# Nanobody design review: a transposase family protein

The target is a transposase family protein, or possibly one domain of it.

Target sequence: MKSHQLLRCIFPDVLADYFDVVDIHESVSQFDFWLDERNFMEKSDHKLGTVSSYGFTSERVIQDFPLRGKAVYLHVRRRKWRDSSNGEIFTYSYDDLTAEGSRLSPEFVSFLKE

Starting nanobody, numbered sequentially along the chain: QVQLQESGGGLVQAGGSLRVSCAASGRTISDFYTAWFRQAPGKEREFLAAMVWGGLTLYGDSVRGRFTISRDYAKNSVDLQLDGLRPEDTAVYYCAAVDILGRIRNPESYAYWGQGTQVTVSS

Predicted structure:
């Protein structure tokens, strides 16, 4: 079974589609998951090879539904990209994303659209 | 109270494959979390892969897409399939386990360690 299938069982679709789990911590009371946005802009035809990864934003901590009786905290970092043709540094906007459609809090949806 | 023994290391040419195995004794592999690390001379231990609750797998960046972690319940082992091997993959490969997982990529999170198996990749 591929890790992307399991992510869809645990997380909302947008996280499974666009983010990788890069670290996990478990204590007696909680899970913490670290999620980094995938480098999907560099591997697409959006900018015809002028776009490369340029680090990450500061992480945002979001509480999610409990798992196996423990609280779940998501430590989410958005990726930054640089367009070498003009030097712009940008993030991906999730323009169609809504809290009602995604099982995400309004705060988290706002974060993904910043 | 689990003992881990790695096997399957050896000498292989670049581009080749090996399967390393971590046999557990004392407890079934379903009762704890297992990870693979490696250490080349003069380097820190590097996280390779882990299998955790629910069958979730995580991979280190240097090996993603080339290595595959799996369970073999009949042998009570956690195996790592090493494909597309390169000379820089030469290292001692270690199996590690823990009951409650700290930070998955941190070697200090793991309580039980095997003795390691040498993998050598020639050009």
């Amino acid at each position: 079974m591929k890790s992307h299938q399991l992510l869809r069982c645990i997380f909302p679709d947008v996280l499974a589609d666009y983010f990788d789990v890069v670290d996990i911590h478990e204590s007696v009371s909680q899970f913490d998951f670290w999620l980094d946005e995938r480098n999907f802009m560099e591997k697409s035809d959006h900018k015809l090879g002028t776009v490369s990864s340029y680090g990450f934003t500061s992480e945002r901590v979001i509480q999610d539904f409990p798992l196996r009786g423990k609280a779940v905290y998501l430590h989410v970092r958005r990726r930054k990209w640089r367009d070498s043709s003009n030097g712009e540094i940008f993030t991906y906007s999730y323009d169609d994303l809504t809290a009602e459609g995604s099982r995400l809090s309004p705060e988290f949806v706002s974060f993904l659209k910043e | 109270q689990v003992q881990l023994q790695e096997s399957g290391g050896g000498l292989v040419q670049a581009g080749g494959s090996l399967r390393v195995s971590c046999a557990a004794s004392g407890r079934t592999i379903s009762d704890f979390y297992t990870a693979w690390f490696r250490q080349a001379p003069g380097k820190e231990r590097e996280f390779l892969a882990a299998m955790v609750w629910g069958g979730l797998t995580l991979y280190g960046d240097s090996v993603r897409g080339r290595f595959t972690i799996s369970r073999d319940y009949a042998k009570n082992s956690v195996d790592l399939q090493l494909d597309g091997l390169r000379p820089e993959d030469t290292a001692v490969y270690y199996c590690a386990a823990v009951d409650i997982l700290g930070r998955i990529r941190n070697p200090e999170s793991y309580a039980y360690w095997g003795q390691g198996t040498q993998v050598t990749v020639s050009s």

Every structure and every statement about binding here comes from prediction, and none from measurement.

## CDR3 and CDR2 along the target's strand and helix

The first variant makes two mutations in the nanobody's CDR3, L101S and R105H. L101 rests against target I24 and forms a backbone-to-backbone hydrogen bond with target E26, while R105 lies against target D23 and bonds to the backbone of target V22. Predicted affinity falls. The variant cannot be placed reliably on the target, so its contacts offer no explanation, and the starting design remains the current lead.

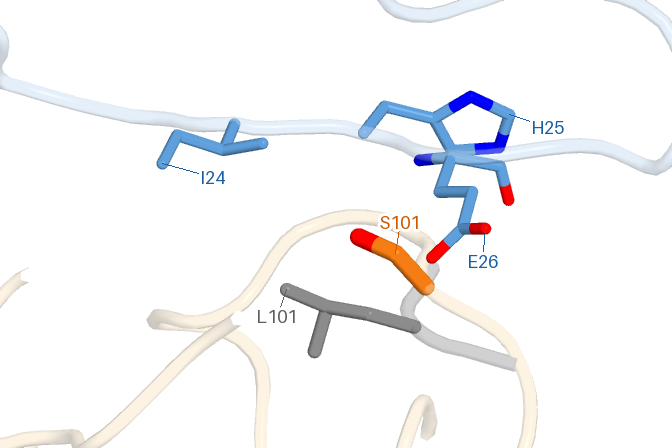
L101S overlaid on the earlier design's pose near target I24, H25 and E26, with the old side chain gray, the new one orange and target residues blue. Each close-up shows one of several predicted models, with close polar atoms joined by dashes; the text counts only contacts that most of the models share.

The next variant pairs L56I with R105Q. L56, in CDR2, sits against the target's helical L6 and L7, and R105 meets target V22 and D23. By the model, this design is less likely to bind. It has no dependable pose. Isoleucine keeps leucine's hydrophobicity but branches closer to the backbone, and glutamine gives up arginine's charge; either change could be responsible.

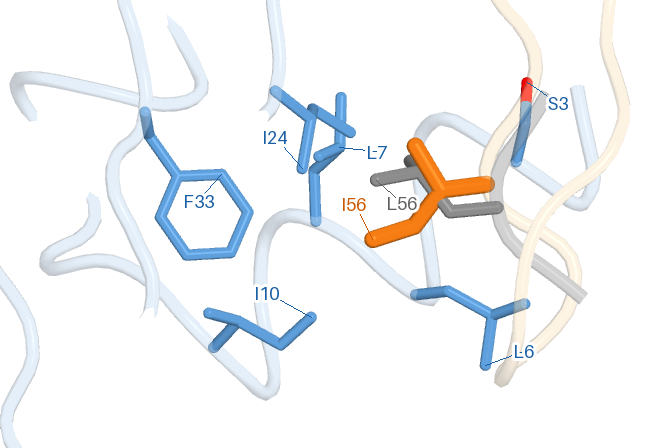
L56I with target S3, L6, L7, I10, I24 and F33.

G55I adds a side chain to a CDR2 position that only grazes target L6, and R105I replaces the arginine beside target V22 and D23. The modelled interface improves, and this variant becomes the current lead.

I55 lies against target M1 and L6, while I105 stays against target D23 and gains a hydrogen bond to it involving the backbone. Binder T57 now bonds to target S3, and framework R64 reaches target D20. In exchange, binder Y33 no longer presses against target E26, and L101 loses its backbone bond there. Added nonpolar contact at the helix and a closer fit along the strand are plausible reasons, though the two mutations cannot be credited separately.

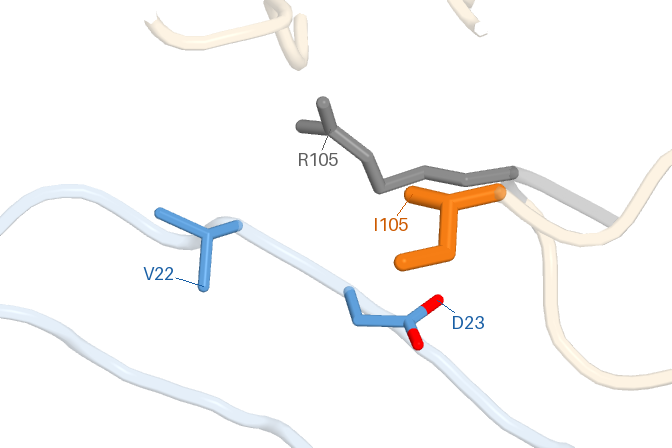
R105I beside target V22 and D23.

L58V and L101T shorten two leucines. L58, in CDR2, spans target V21 through I24, and L101 leans on target I24. Predicted affinity rises, and both mutations join the current lead.

V58 keeps target V21, V22 and I24 but lets go of D23, and T101 only brushes target H25 and E26. Binder Y33 settles against target E26 again, while W53 loses target F33. The smaller side chains may let the loops seat more comfortably, and both are branched at the beta carbon, which suits an extended backbone. The contacts alone do not account for the gain.

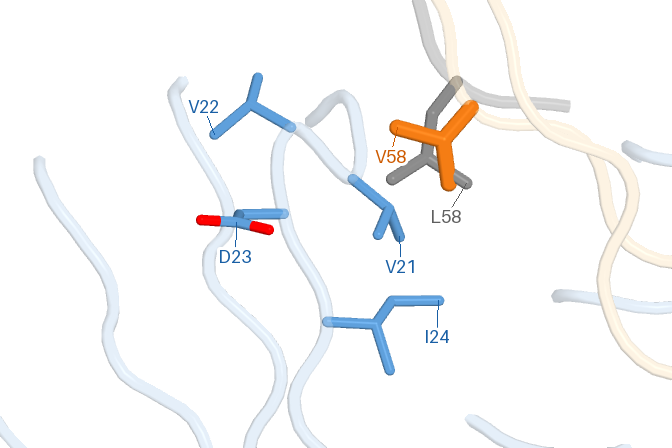
L58V with target V21, V22, D23 and I24.

L56Y introduces an aromatic ring where leucine touches target L7, and I105K puts a positive charge where isoleucine lies against and bonds to target D23. The modelled interface deteriorates sharply.

Y56 reaches target I10 and F11 instead of L7. K105 stays beside target D23 but bonds to the backbone of V22, as the original arginine did. Binder V52 loses target I24, and T57 loses its bonds to target S3, which suggests that the ring displaces CDR2. The lysine forms no salt bridge despite the neighbouring aspartate.

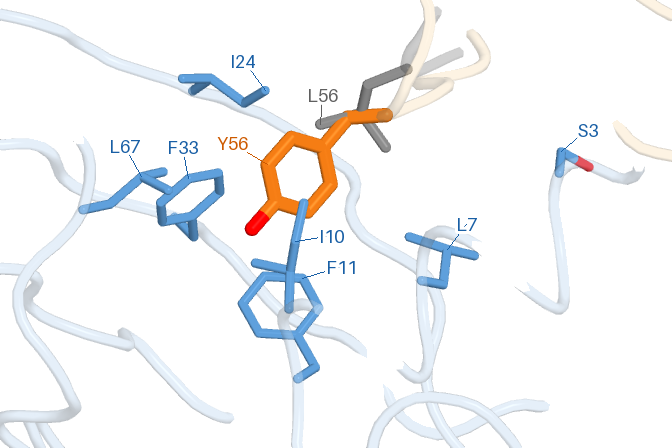
L56Y among target S3, L7, I10, F11, I24, F33 and L67.

I55S is tried together with R103H. I55 covers target L6, and R103, in CDR3, forms a salt bridge with target D23 while lying along target H25 and W34. This variant is much less likely to bind, by the model, and finds no reliable position. It removes a nonpolar contact and a charge pair at once, so the loss cannot be assigned to either from this result.

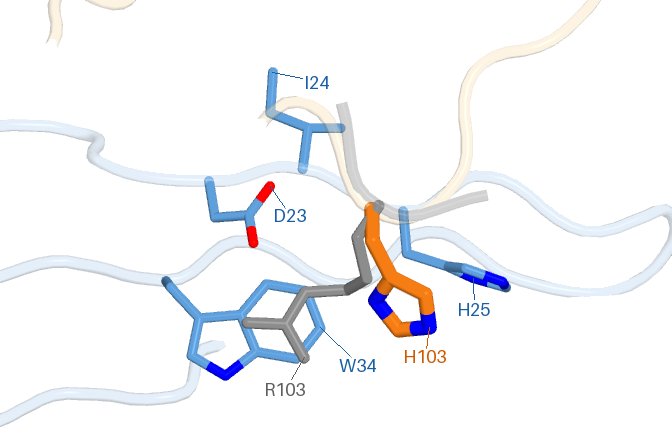
R103H overlaid on the earlier design's pose, with target D23, I24, H25 and W34.

Y33G removes the CDR1 ring that touches and hydrogen bonds to target E26, while I105L changes the branching of the residue against target D23. Predicted affinity falls.

G33 makes no lasting contact, whereas L105 keeps the same interactions as isoleucine. Binder L56 gains target I24, and W53 loses target L67. The missing tyrosine is the likelier cause, since its hydroxyl is a good partner for a carboxylate, but an effect of the leucine is not excluded.

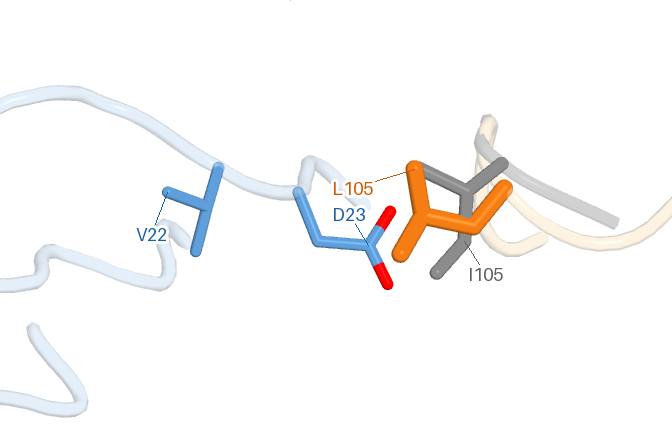
I105L beside target V22 and D23.

L56I returns, this time with G102D. L56 contacts target L7, and G102, in CDR3, passes lightly over target I24, H25 and E26. The modelled interface deteriorates badly, leaving no trustworthy pose. Aspartate would add bulk and negative charge close to the target's acidic D23 and E26. However, L56I has now appeared in two weaker variants and may share the blame.

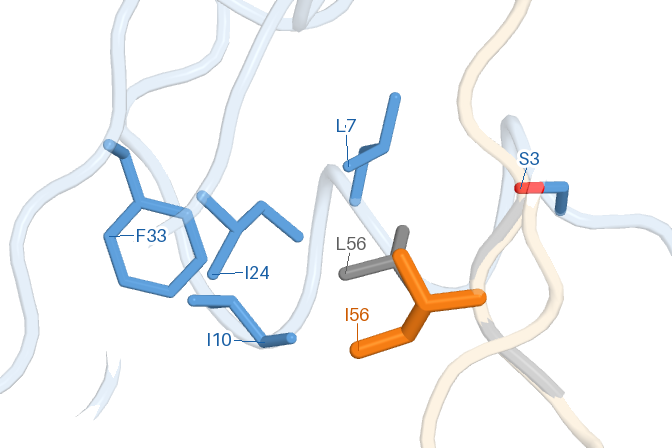
L56I overlaid on the earlier design's pose, with target S3, L7, I10, I24 and F33.

## CDR3 at target D23 and I24

R103M and I104R move the positive charge one position along the loop. R103 pairs with target D23 and lies against H25 and W34. I104 touches target D23 and I24 and makes backbone hydrogen bonds with both, pairing with I24 as neighbouring beta strands do. Predicted affinity drops steeply. No convincing complex emerges, but adjacent side chains in a strand point opposite ways, so the relocated arginine probably faces the nonpolar target I24 and cannot replace the salt bridge.

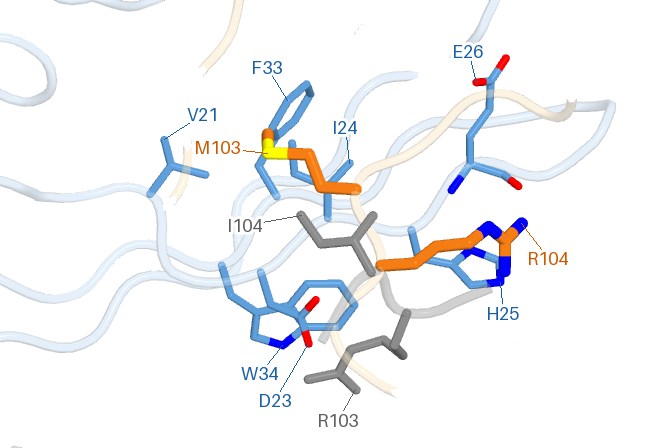
R103M and I104R overlaid on the earlier design's pose, with target V21, D23, I24, H25, E26, F33 and W34.

The same positions next receive R103H and I104L, again replacing the arginine paired with target D23 and the isoleucine against target D23 and I24. The model makes this variant more likely to bind, and it takes over as the current lead.

H103 trades the salt bridge for a hydrogen bond to target D23 and stays against H25 and W34. L104 preserves the backbone bonding and the contact with target I24, although binder T57 loses its bonds to target S3. Histidine may suit this spot because it offers both a polar group and a flat ring beside aromatic neighbours. The salt bridge is evidently dispensable in this combination, which casts suspicion on I55S in the earlier R103H variant, unless histidine needs L104 beside it.

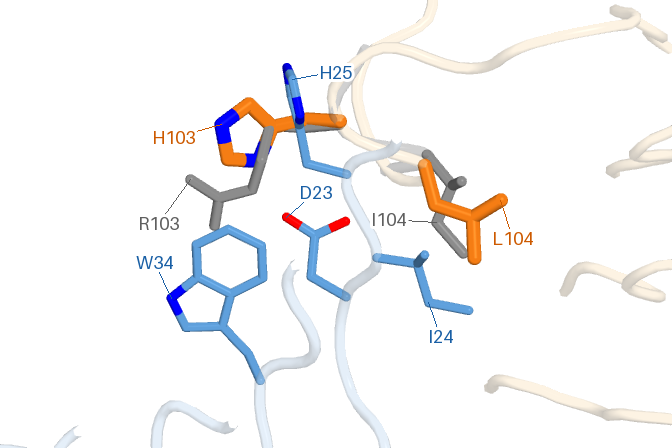
R103H and I104L with target D23, I24, H25 and W34.

Y59L alters a CDR2 residue that just reaches target V21, and H103L replaces the ring that bonds to target D23 and touches H25 and W34. The modelled interface deteriorates.

L59 has no consistent target contact, and binder L56 picks up target I10. L103 touches target D23, H25 and W34 but cannot hydrogen bond through its side chain. This suggests that filling the space is not enough at position 103, although losing Y59 may also matter.

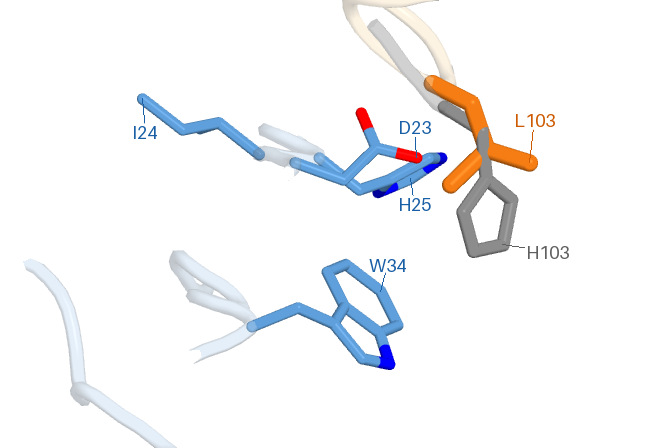
H103L with target D23, I24, H25 and W34.

## Around target I24, E26 and the helix

V52I enlarges a CDR2 side chain touching target I24, and I100D places an acid where a CDR3 isoleucine rests against target E26. Predicted affinity is essentially unchanged, and the current lead stays.

I52 still meets target I24, while D100 has no persistent contact. Binder W53 gains target L6, and T57 recovers its bonds to target S3. Either both positions are tolerant, or gains in CDR2 offset the loss at position 100.

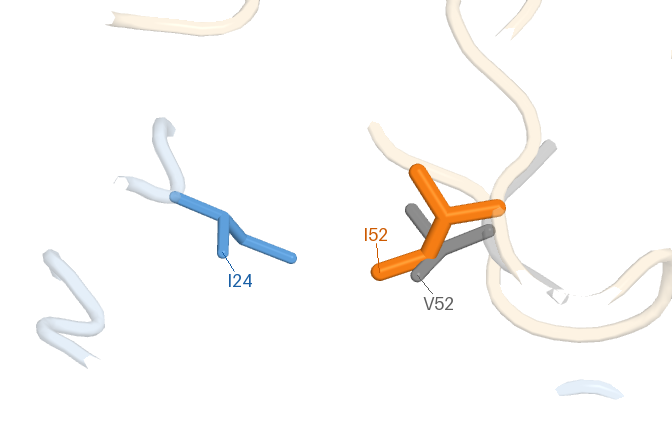
V52I beside target I24.

Y33R replaces the tyrosine bonded to target E26, and L56M replaces the leucine against target L7. By the model, binding becomes far less likely. The pose is too uncertain to interpret. Arginine could in principle pair with the glutamate, and methionine is still hydrophobic, but both are more flexible than the residues they replace and may fit less precisely.

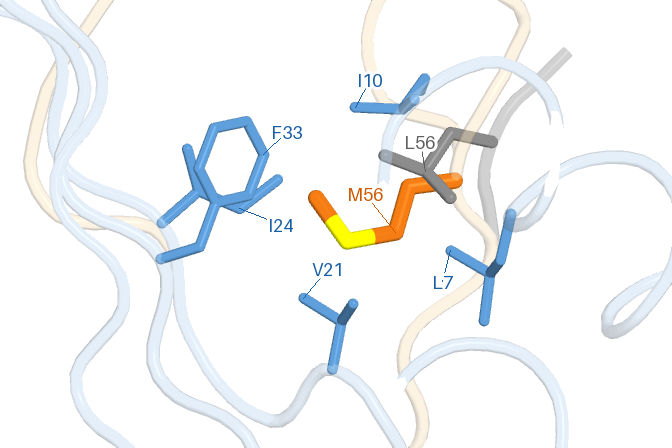
L56M overlaid on the earlier design's pose, with target L7, I10, V21, I24 and F33.

Y33F and I55V are small deletions of atoms: the hydroxyl that bonds to target E26, and a carbon from an isoleucine that now only skims target L6. Predicted affinity falls.

F33 on the binder loses the hydrogen bond and keeps just a faint contact with target E26, whereas V55 sits against target L6. Since the helix contact survives, the missing hydroxyl is the more plausible cause, in keeping with the Y33G variant.

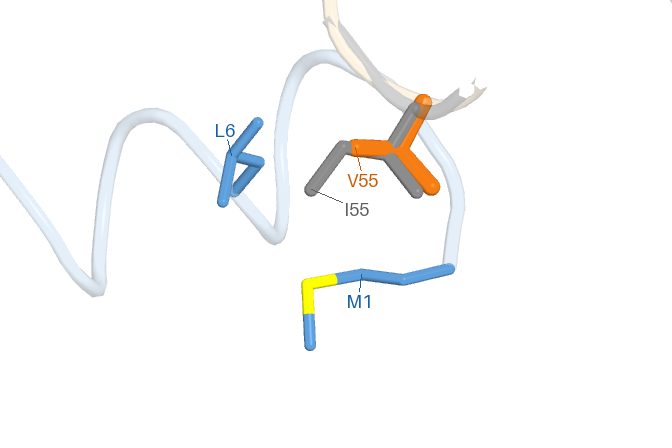
I55V with target M1 and L6.

## Side chains facing the target's V21 to E26 strand

I100F and L104Y bring aromatic rings into CDR3. I100 touches target E26, and L104 lies against target I24 while bonding through the backbone to D23 and I24. The modelled interface deteriorates severely. No reliable placement remains; a ring at 104 may hold the two backbones too far apart, though F100 could also interfere.

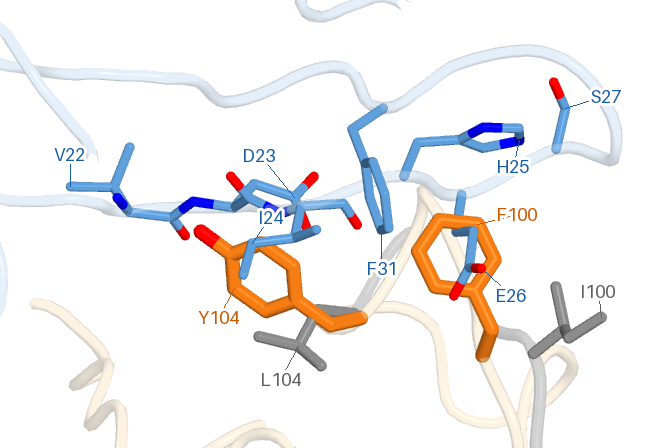
I100F and L104Y overlaid on the earlier design's pose, with target V22, D23, I24, H25, E26, S27 and F31.

L104F and I105W enlarge the neighbouring residues that run along target D23 and I24 and share backbone hydrogen bonds with them. Predicted affinity falls a long way, and the model cannot settle on a pose. Phenylalanine lacks tyrosine's hydroxyl, so bulk looks a more likely problem than polarity, with tryptophan adding still more.

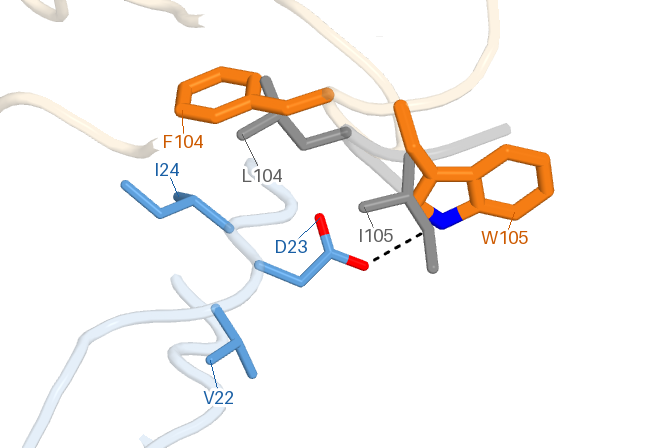
L104F and I105W with target V22, D23 and I24.

V58R accompanies L104F in another variant. V58 covers the nonpolar target V21, V22 and I24, and L104 also meets I24. This design is far less likely to bind, by the model. Without a credible pose the cause is uncertain, but a long charged side chain is a poor match for that hydrophobic patch, and the ring at 104 is again suspect.

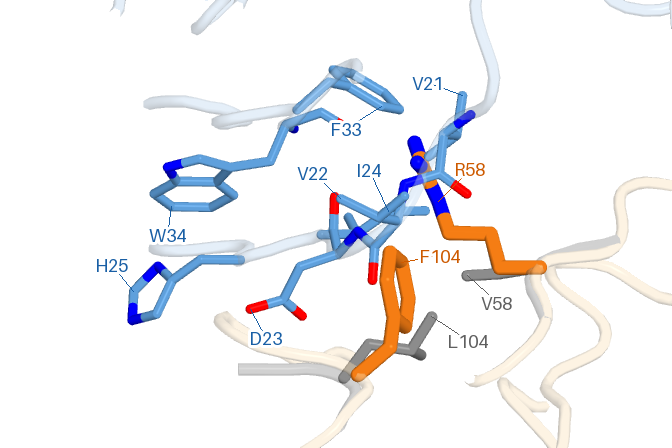
V58R and L104F overlaid on the earlier design's pose, with target V21, V22, D23, I24, H25, F33 and W34.

H103W and L104W replace the histidine at target D23, H25 and W34 and the leucine at target I24. The modelled interface deteriorates greatly, with no well-defined complex. Crowding of the strand pairing is the likely reason. Every aromatic tried at 104 accompanies a large predicted loss, although always alongside a second mutation.

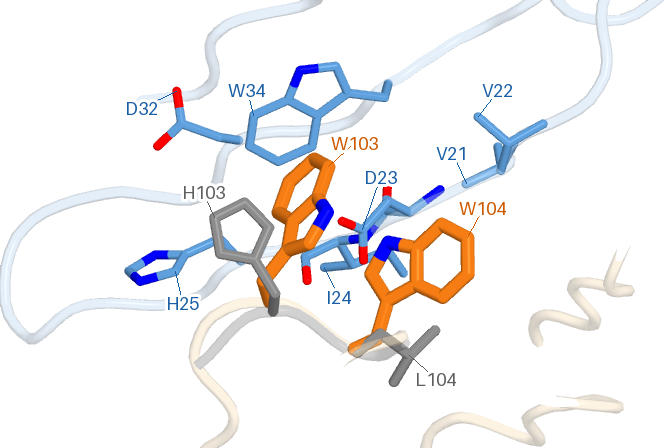
H103W and L104W overlaid on the earlier design's pose, with target V21, V22, D23, I24, H25, D32 and W34.

## The resulting design and the target's preferences

The best design overall is the R103H and I104L variant, which also carries G55I, R105I, L58V and L101T. Its predicted affinity is far above that of the start, though the model is only moderately confident in the interface.

Final sequence: QVQLQESGGGLVQAGGSLRVSCAASGRTISDFYTAWFRQAPGKEREFLAAMVWGILTVYGDSVRGRFTISRDYAKNSVDLQLDGLRPEDTAVYYCAAVDITGHLINPESYAYWGQGTQVTVSS

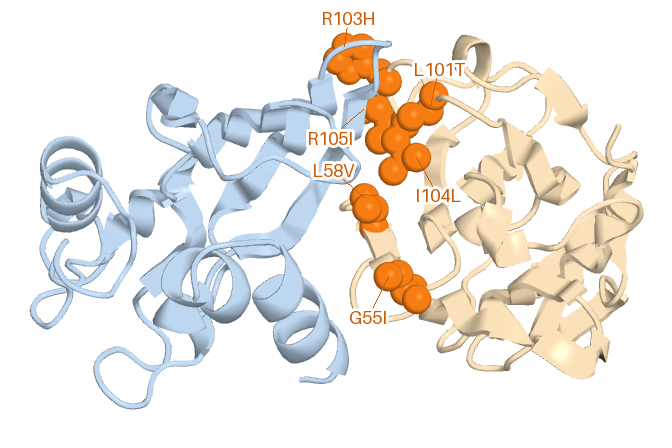
The whole final complex, with the target pale blue, the binder pale orange and side chains that differ from the start as orange spheres.

The predictions favor a binder whose CDR3 runs along the target's strand, with backbone hydrogen bonds from T101 to target E26, from L104 to D23 and I24, and from I105 to D23. Position 104 does best with a medium aliphatic side chain, and the preferred designs carry isoleucine at 105. Position 103 appears to need a hydrogen bond donor for target D23 that can also lie against H25 and W34. Y33 supplies a hydroxyl for target E26, and framework R64 forms a salt bridge with target D20.

In CDR2, the predictions favor nonpolar side chains: valine at 58 over target V21, V22 and I24, valine or isoleucine at 52 against I24, leucine at 56 against L7, and isoleucine at 55 near L6. W53, never varied, rests against target F31, L67 and R68.

Because all mutations come in pairs, the cautions are inferences. The predictions argue against aromatics or arginine at 104, replacing Y33 or L56, serine at 55 and aspartate at 102. They also disfavor adding positive charge simply because the strand is acidic, since every variant that introduces arginine or lysine has much lower predicted affinity.